A binder for this DUF1801 domain-containing protein from Mycoplasmatota faced a problem of mixed chemistry. The site combined aromatic and methionine side chains, which offered nonpolar surface, with an arginine and lysine-rich loops, which offered positive charge and exposed backbone. A helix lying across it had to accommodate both kinds of surface.

The target sequence was: MSYSSIADYRLTLTEEQIWWFDHVRDYVLQKYPTLSFTLSYQRPMFKIKPKLFLMLGGGKNHFSIYTTDFDYVNTWKEKKIPGLKFGKSAVLFPLNKKEMITLAYQMCDEVIYRAN

The starting binder, a 76-residue minibinder, was: ESPELRKLKRRKAELEAEMAKQRAKYKRLISKSGSPKDKKRLQKEADNVDDDLQHEPHEVIVDIPLLEAELAEAAQ

The two are predicted to dock like this:
Amino acid sequence: MSYSSIADYRLTLTEEQIWWFDHVRDYVLQKYPTLSFTLSYQRPMFKIKPKLFLMLGGGKNHFSIYTTDFDYVNTWKEKKIPGLKFGKSAVLFPLNKKEMITLAYQMCDEVIYRAN
Amino acid sequence: ESPELRKLKRRKAELEAEMAKQRAKYKRLISKSGSPKDKKRLQKEADNVDDDLQHEPHEVIVDIPLLEAELAEAAQ
Repeated sequence: MSYSSIADYRLTLTEEQIWWFDHVRDYVLQKYPTLSFTLSYQRPMFKIKPKLFLMLGGGKNHFSIYTTDFDYVNTWKEKKIPGLKFGKSAVLFPLNKKEMITLAYQMCDEVIYRAN
Repeated sequence: ESPELRKLKRRKAELEAEMAKQRAKYKRLISKSGSPKDKKRLQKEADNVDDDLQHEPHEVIVDIPLLEAELAEAAQ
């Protein structure tokens, strides 16, 4: 399905996915109110620099934060935090472990900090 | 449009089509199921398939906007 807005994207989410999406969205926009937050490639995206972004996504069992800062993602992979999964560009948070939301905040803060 | 960007966009479209096909398949199977227990089992299976299919396309979704930004920078 093609979405026309972030609000339309959010309507497709389950309650658990909405909890993670809303918490990360609100944290980032409150702390970094000048960041562009738009629907790009059918996914919500915070644009930090032309080649640096944070993209939100996930599936039925996880909430995911993607970034083009691949080196940063590798540093998290090496921490071996139980419960987290990783890709080249992503940290995947299990939806049922809401206490990990502070790790999602930390990722957003550190990616943005590394851009400066 | 660069050949590499076209290839990534085609791969994204292929992955999105496969996800839609699997979602439609499970929606049909669940609607035809006769019991709440079978519906719950099929929904859990559908969720696992969806998670597996989403993992691979997430990297393509990231690669496309990155490549577009690189091409735009090179054109200046």

All structures and binding effects described here came from prediction, and none was measured. Each design was made from, and compared with, the best one so far, called the reference. The starting binder, which met the target through its second helix, was the first reference.

## Design 1: position 69

The first mutation changed alanine 69 to arginine, at a position in the second helix that rested against target Lys51. It was predicted to impair binding severely, and no reliable bound arrangement emerged. A long, positive side chain probably suited neither the space nor the charge beside that lysine. The starting binder remained the reference.

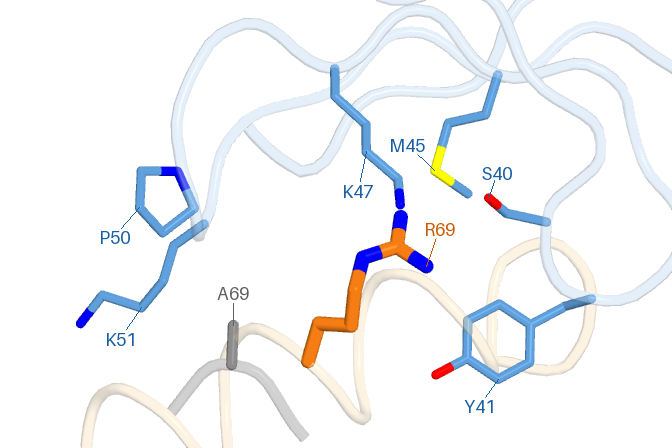
Alanine 69 (gray) to arginine (orange), overlaid on the earlier pose, with target residues including Tyr41, Pro50 and Lys51 in blue. The close-ups each come from a single predicted structure, whose polar contacts are dashed; the text follows the consensus of the predictions, so the two can differ.

## Design 2: position 64

Binder Ile64 lay against the ring of target Tyr41, and this design changed isoleucine 64 to glutamine. The calculation strongly disfavored the mutation, which was discarded. The complex could not be placed with confidence, so the explanation remained an inference: a polar amide was probably a poor substitute for branched hydrocarbon against an aromatic face.

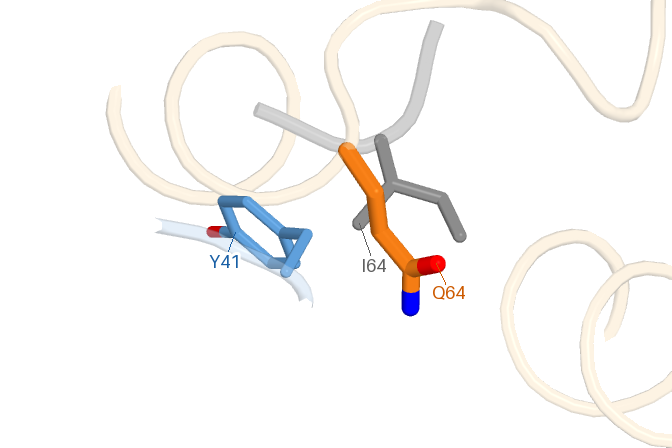
Isoleucine 64 to glutamine, overlaid on the earlier pose beside target Tyr41.

## Design 3: positions 41 and 58

Arginine 41 to glutamate was combined with histidine 58 to asparagine. Binder Arg41 had no lasting contact with the target, whereas His58 touched target Tyr66. Together the mutations were predicted to improve binding greatly, and this design became the reference.

Asn58 hydrogen-bonded to target Arg43 and Tyr66 and lay against Met55 and Tyr66. Binder Asp50 also reached target Lys60, although the contacts of Asp51 with target His62 and Ala69 with target Lys51 lapsed. The compact amide may have fitted this partly polar spot better than the ring. Glu41 stayed clear of the interface but made the binder more negative opposite a basic site, so neither mutation could take sole credit.

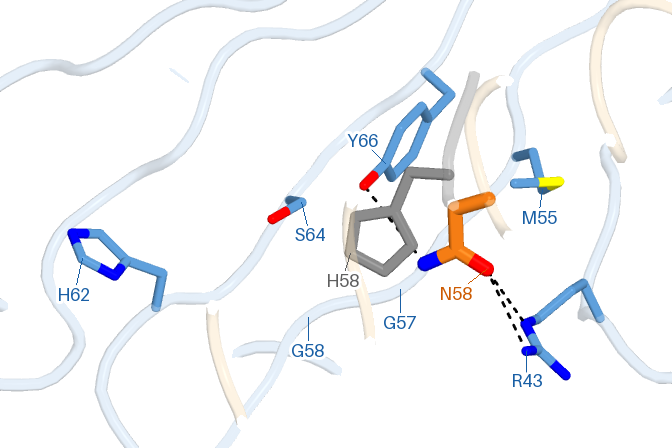
Histidine 58 to asparagine, with target Arg43, Met55 and Tyr66.

## Design 4: positions 47 and 73

Two acidic residues were changed, aspartate 47 to glutamate and phenylalanine replacing the other in the mutation glutamate 73 to phenylalanine. Asp47 had touched target Lys60, and Glu73 had formed a salt bridge with target Lys51. The pair was heavily disfavored by the calculation and was dropped.

Glu47 still met Lys60, but Phe73 only grazed Lys51, and binder Val62 lost touch with target Phe70. The missing salt bridge may have contributed, though its cost could not be separated from that of lengthening residue 47.

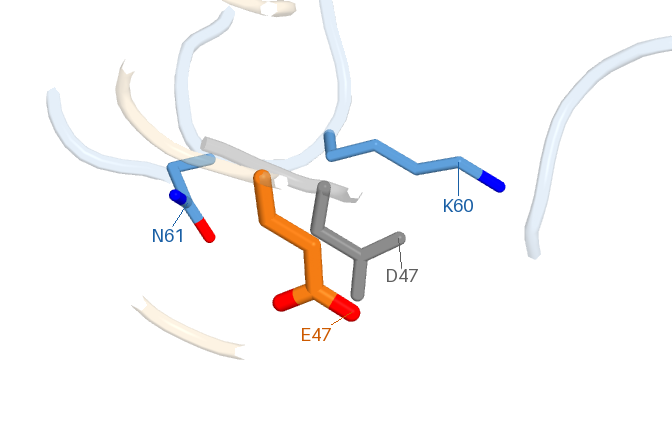
Aspartate 47 to glutamate, near target Lys60 and Asn61.

## Design 5: positions 51 and 58

This design paired aspartate 51 to glutamate with asparagine 58 to lysine. Asp51 had hydrogen-bonded to the backbone of target Lys60 and Asn61 and to the side chains of Asn61 and His62, while Asn58 had bonded to target Arg43 and Tyr66. A large impairment of binding was predicted, and the reference stood.

The model gave no trustworthy complex. An extra methylene could have pushed the carboxylate out of register with the loop, and a lysine could have been repelled by Arg43. Either or both might have been responsible.

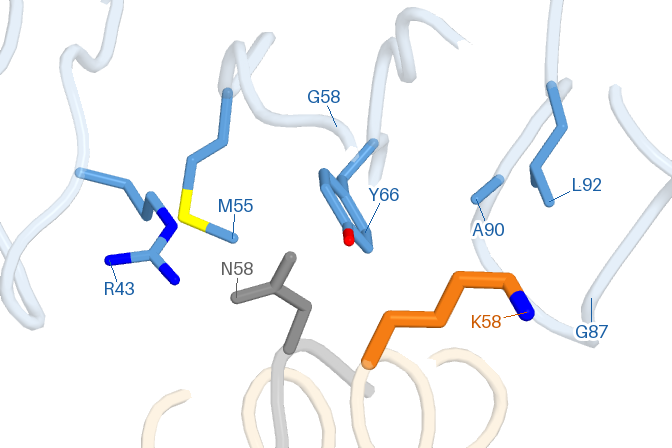
Asparagine 58 to lysine, among target Arg43, Met55 and Tyr66.

## Design 6: position 50

Aspartate 50 to serine altered a residue that leaned on target Lys60. The calculation disfavored it, and aspartate was retained. Ser50 made no persistent contact, and binder Val62 again parted from target Phe70. Serine probably lacked both the reach and the negative charge to engage the lysine.

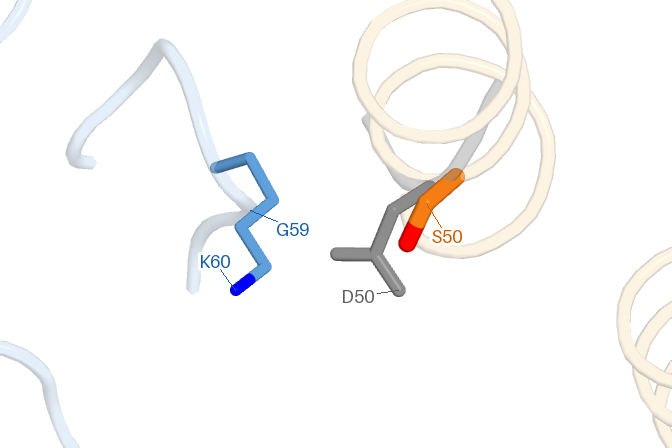
Aspartate 50 to serine, beside target Gly59 and Lys60.

## Design 7: position 65

Binder Pro65 sat within the second helix, against target Tyr41 and Phe53. Changing proline 65 to leucine was predicted to improve binding, and the result became the reference.

Leu65 kept both aromatic partners and added target Met45. Binder Ala69 regained target Lys51, while Val62 left target Met55. A larger nonpolar side chain plausibly filled this hydrophobic patch more fully, and removing proline restored a backbone NH that could steady the helix.

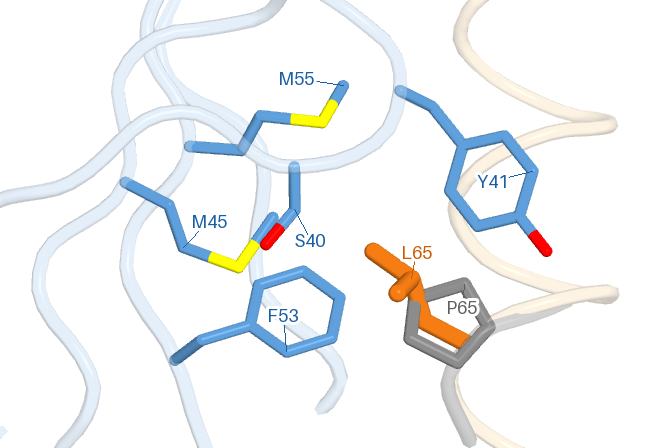
Proline 65 to leucine, with target Tyr41, Met45 and Phe53.

## Design 8: positions 7 and 54

Lysine 7 to arginine, at a first-helix position with no regular target contact, accompanied glutamine 54 to tyrosine, where the glutamine brushed target Gly58 and Gly59. Predicted binding was essentially unchanged, and neither mutation was kept.

Arg7 remained away from the target. Tyr54 settled against both glycines and target Ser64, but binder Asp51 lost its contact with Gly59. The ring may simply have traded one contact for another.

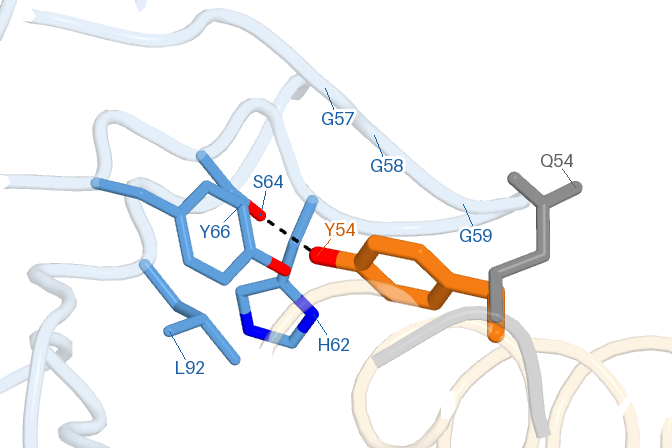
Glutamine 54 to tyrosine, near target Gly58, Gly59 and Ser64.

## Design 9: position 36

Proline 36 to lysine changed a second-helix residue that did not engage the target. The calculation was indifferent to it, and the reference was unaltered. Lys36 found no partner either, which suggested that this position lay too far from the site to matter much.

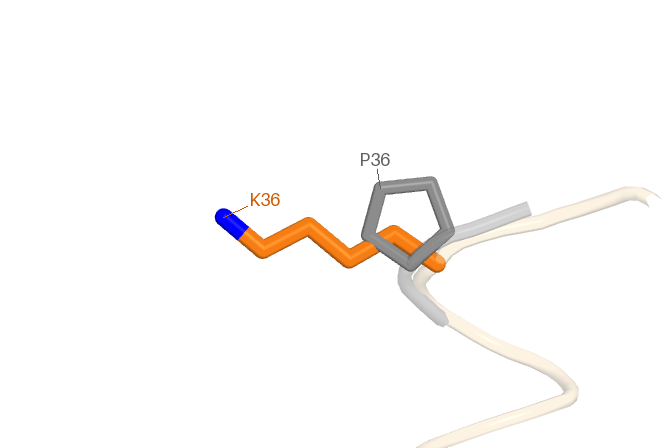
Proline 36 to lysine, with no target residue near enough to be drawn.

## Design 10: positions 47 and 59

Aspartate 47 to asparagine was made alongside glutamate 59 to aspartate. Asp47 had adjoined target Lys60. Glu59 had lain against target Tyr66 and Ser89, hydrogen-bonding to the backbone of Lys88 and Ser89 and to the serine hydroxyl. The combination was predicted to impair binding and was set aside.

Asn47 still touched Lys60, though without a charge. Asp59 preserved the hydrogen bonds but rested on Lys88 in place of Tyr66 and Ser89, and binder His55 lost its hydrogen bond and packing with Tyr66. Poorer coverage of that tyrosine, weaker attraction to Lys60, or both could have explained the decline.

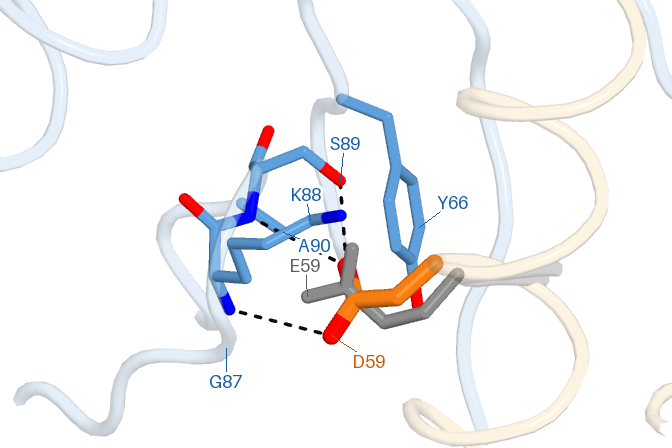
Glutamate 59 to aspartate, with target Tyr66, Lys88 and Ser89.

## Design 11: position 65

Leucine 65 to phenylalanine enlarged the side chain that contacted target Tyr41, Met45 and Phe53. The calculation rated the two residues about equally, so leucine stayed. Phe65 held the same partners and extended to target Pro50, Lys51 and Thr68, while binder Ala69 lost Lys51. The patch apparently accepted either large hydrophobic residue, with no net reward for extra bulk.

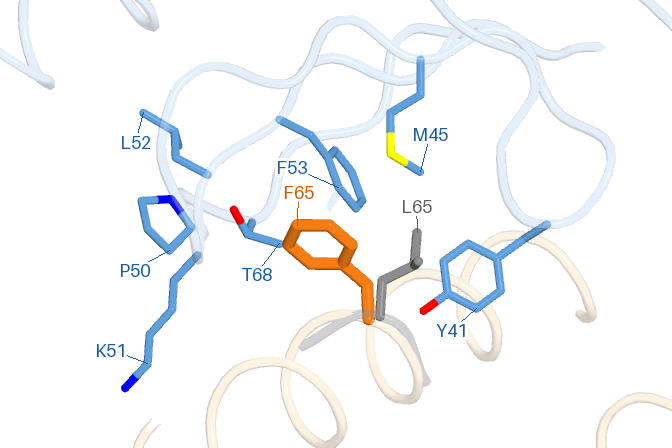
Leucine 65 to phenylalanine, among target Tyr41, Met45, Pro50, Lys51, Phe53 and Thr68.

## Design 12: position 61

Binder Ile61 nestled against target Tyr41, Arg43 and Met55. Changing isoleucine 61 to leucine had little effect on predicted binding and was not adopted. Leu61 met the same residues, and binder Glu59 picked up target Gly87. Nonpolar volume seemed to matter more here than the position of the branch.

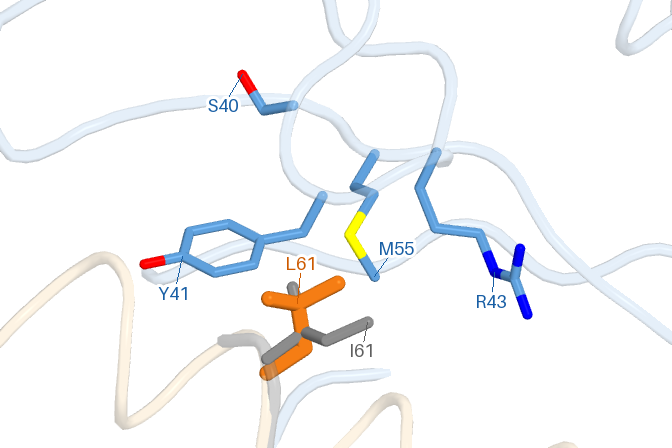
Isoleucine 61 to leucine, with target Tyr41, Arg43 and Met55.

## Design 13: positions 59 and 62

Glutamate 59 to lysine was joined by valine 62 to alanine. Glu59 had hydrogen-bonded to the target loop at Lys88 and Ser89, and Val62 had contacted target Phe53, Tyr66, Phe70 and Ser89. The calculation disfavored this design by a wide margin, leaving the reference in place.

Lys59 lost the loop and merely skimmed Tyr66, Ala62 retained only Phe53, and the salt bridge from binder Asp63 to target Lys88 disappeared. Lysine could not accept the backbone hydrogen bonds, and alanine probably left the aromatic surface underfilled, but their separate costs were unknown.

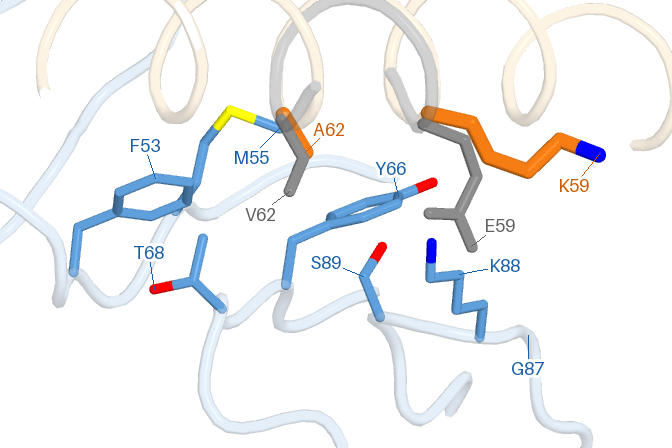
Valine 62 to alanine and glutamate 59 to lysine, facing target Phe53, Tyr66, Lys88 and Ser89.

## Design 14: positions 58 and 63

The mutations were asparagine 58 to isoleucine and aspartate 63 to tyrosine. Asn58 had hydrogen-bonded to target Arg43 and Tyr66, and Asp63 had paired with target Lys88. Predicted binding held roughly level, and the pair was not carried forward.

Ile58 lay against Arg43 and Tyr66, and Tyr63 against target Phe70 and Lys88. Binder Glu59 exchanged packing on target Ser89 for Gly87, while Ile61 lost target Arg43 and Leu65 lost target Met45. New nonpolar contact may have offset the losses, so the polar bonds at these positions did not appear indispensable.

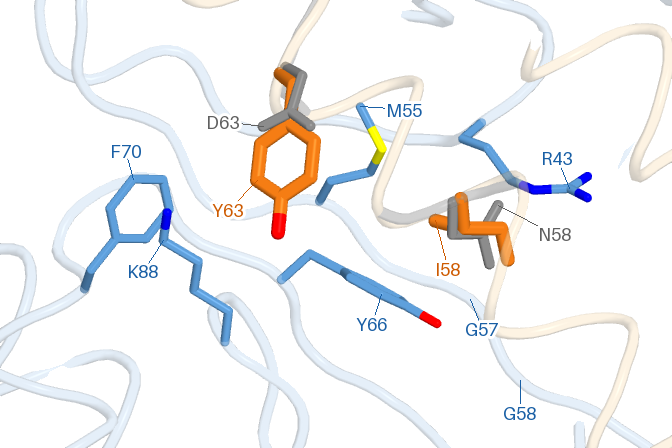
Asparagine 58 to isoleucine and aspartate 63 to tyrosine, with target Arg43, Tyr66, Phe70 and Lys88.

## Design 15: position 12

In the first helix, lysine 12 to tyrosine replaced a residue in marginal contact with target Tyr41. The calculation showed no clear preference, and lysine was kept. Tyr12 only brushed target Arg43, while binder Glu68 lost its hydrogen bond and packing with Tyr41. That loss carried no evident penalty, suggesting a peripheral role for Glu68.

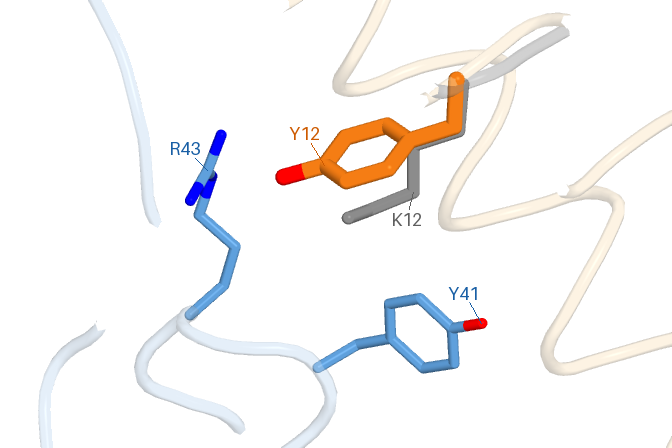
Lysine 12 to tyrosine, near target Tyr41 and Arg43.

## Design 16: positions 4 and 57

Glutamate 4 to lysine, in the first helix, was combined with proline 57 to threonine, in the second. Neither original residue had a sustained target contact. The pair was favored by the calculation and became the reference.

Lys4 stayed off the target, and Thr57 just reached target Arg43. Binder Asp50 gained a hydrogen bond to the backbone of target Lys60, whereas Asn58 lost its bond to target Tyr66 and Val62 lost target Phe70. These shifts did not clearly explain the gain. Removing a mid-helix proline may have helped the helix seat itself, but that mutation was never tested alone.

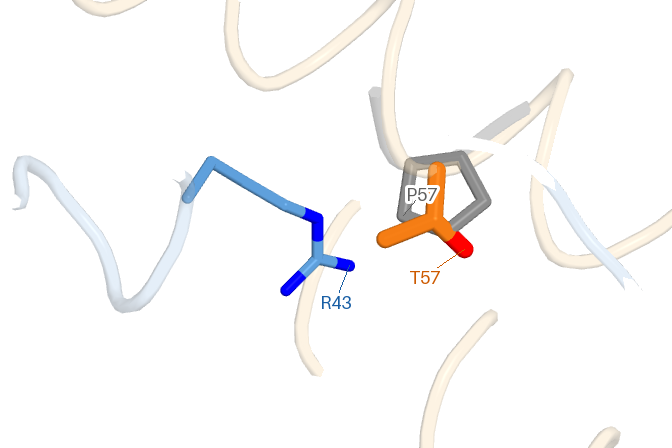
Proline 57 to threonine, beside target Arg43.

## Design 17: positions 54 and 73

Glutamine 54 to aspartate was paired with glutamate 73 to tyrosine. Gln54 had rested on target Gly59, and Glu73 had formed its salt bridge with target Lys51. No appreciable change in binding was predicted, and the reference was retained.

Asp54 formed a salt bridge with target Arg43, while Tyr73 scarcely reached Lys51. Binder Asn58 recovered its bond to target Tyr66, but Asp50 lost its backbone bond to target Lys60 and Asp51 lost target Gly59. One ion pair may have compensated for the other, and the outcome cautioned against blaming position 73 alone for design 4.

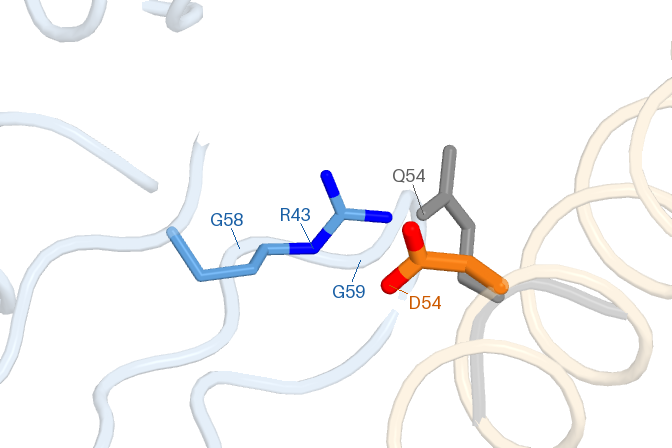
Glutamine 54 to aspartate, with target Arg43, Gly58 and Gly59.

## What the predictions favored

Design 16 was the best overall, carrying Lys4, Glu41, Thr57, Asn58 and Leu65. It was predicted to bind far better than the starting binder, through a confidently modelled interface.

Its sequence was: ESPKLRKLKRRKAELEAEMAKQRAKYKRLISKSGSPKDKKELQKEADNVDDDLQHETNEVIVDILLLEAELAEAAQ

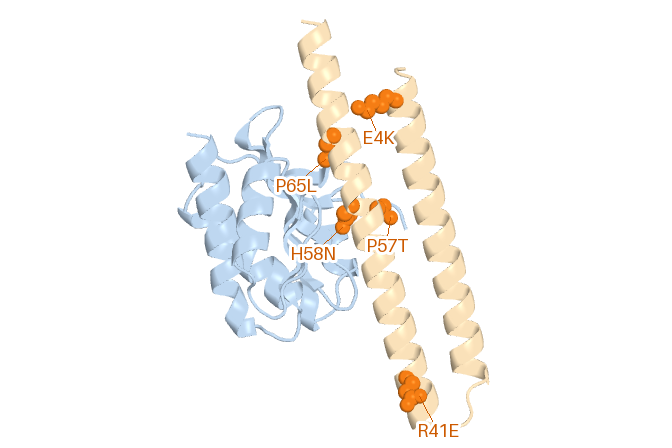
The final complex, with the target in pale blue, the binder in pale orange and side chains differing from the start as orange spheres.

The predictions favored a helix with a nonpolar core at binder positions 61, 62, 64 and 65, covering target Tyr41, Met45, Phe53, Met55 and Tyr66. Isoleucine or leucine served at 61, and leucine or phenylalanine at 65. The best design kept valine at 62, isoleucine at 64 and the untested Leu66 against target Phe70. Position 58 suited a compact, uncharged residue, with asparagine retained and isoleucine tolerated in a paired change.

Around this core, the calculation favored acidic side chains: Asp47, Asp50 and Asp51 at the target loop bearing Lys60 and Asn61, and Glu59 at the backbone of target Lys88 and Ser89. Only Asp50 was tested alone. The salt bridges from binder Asp63 and Glu73 appeared replaceable when accompanied by other changes, and added contacts did not guarantee better predicted binding.

The features to avoid, on these predictions, were proline at 65 and possibly 57, a polar residue at 64, serine at 50 and arginine at 69. Paired mutations also argued, less decisively, against lysine at 58 or 59, shrinking residue 62, and altering the length or charge of the acids that met the target's loops.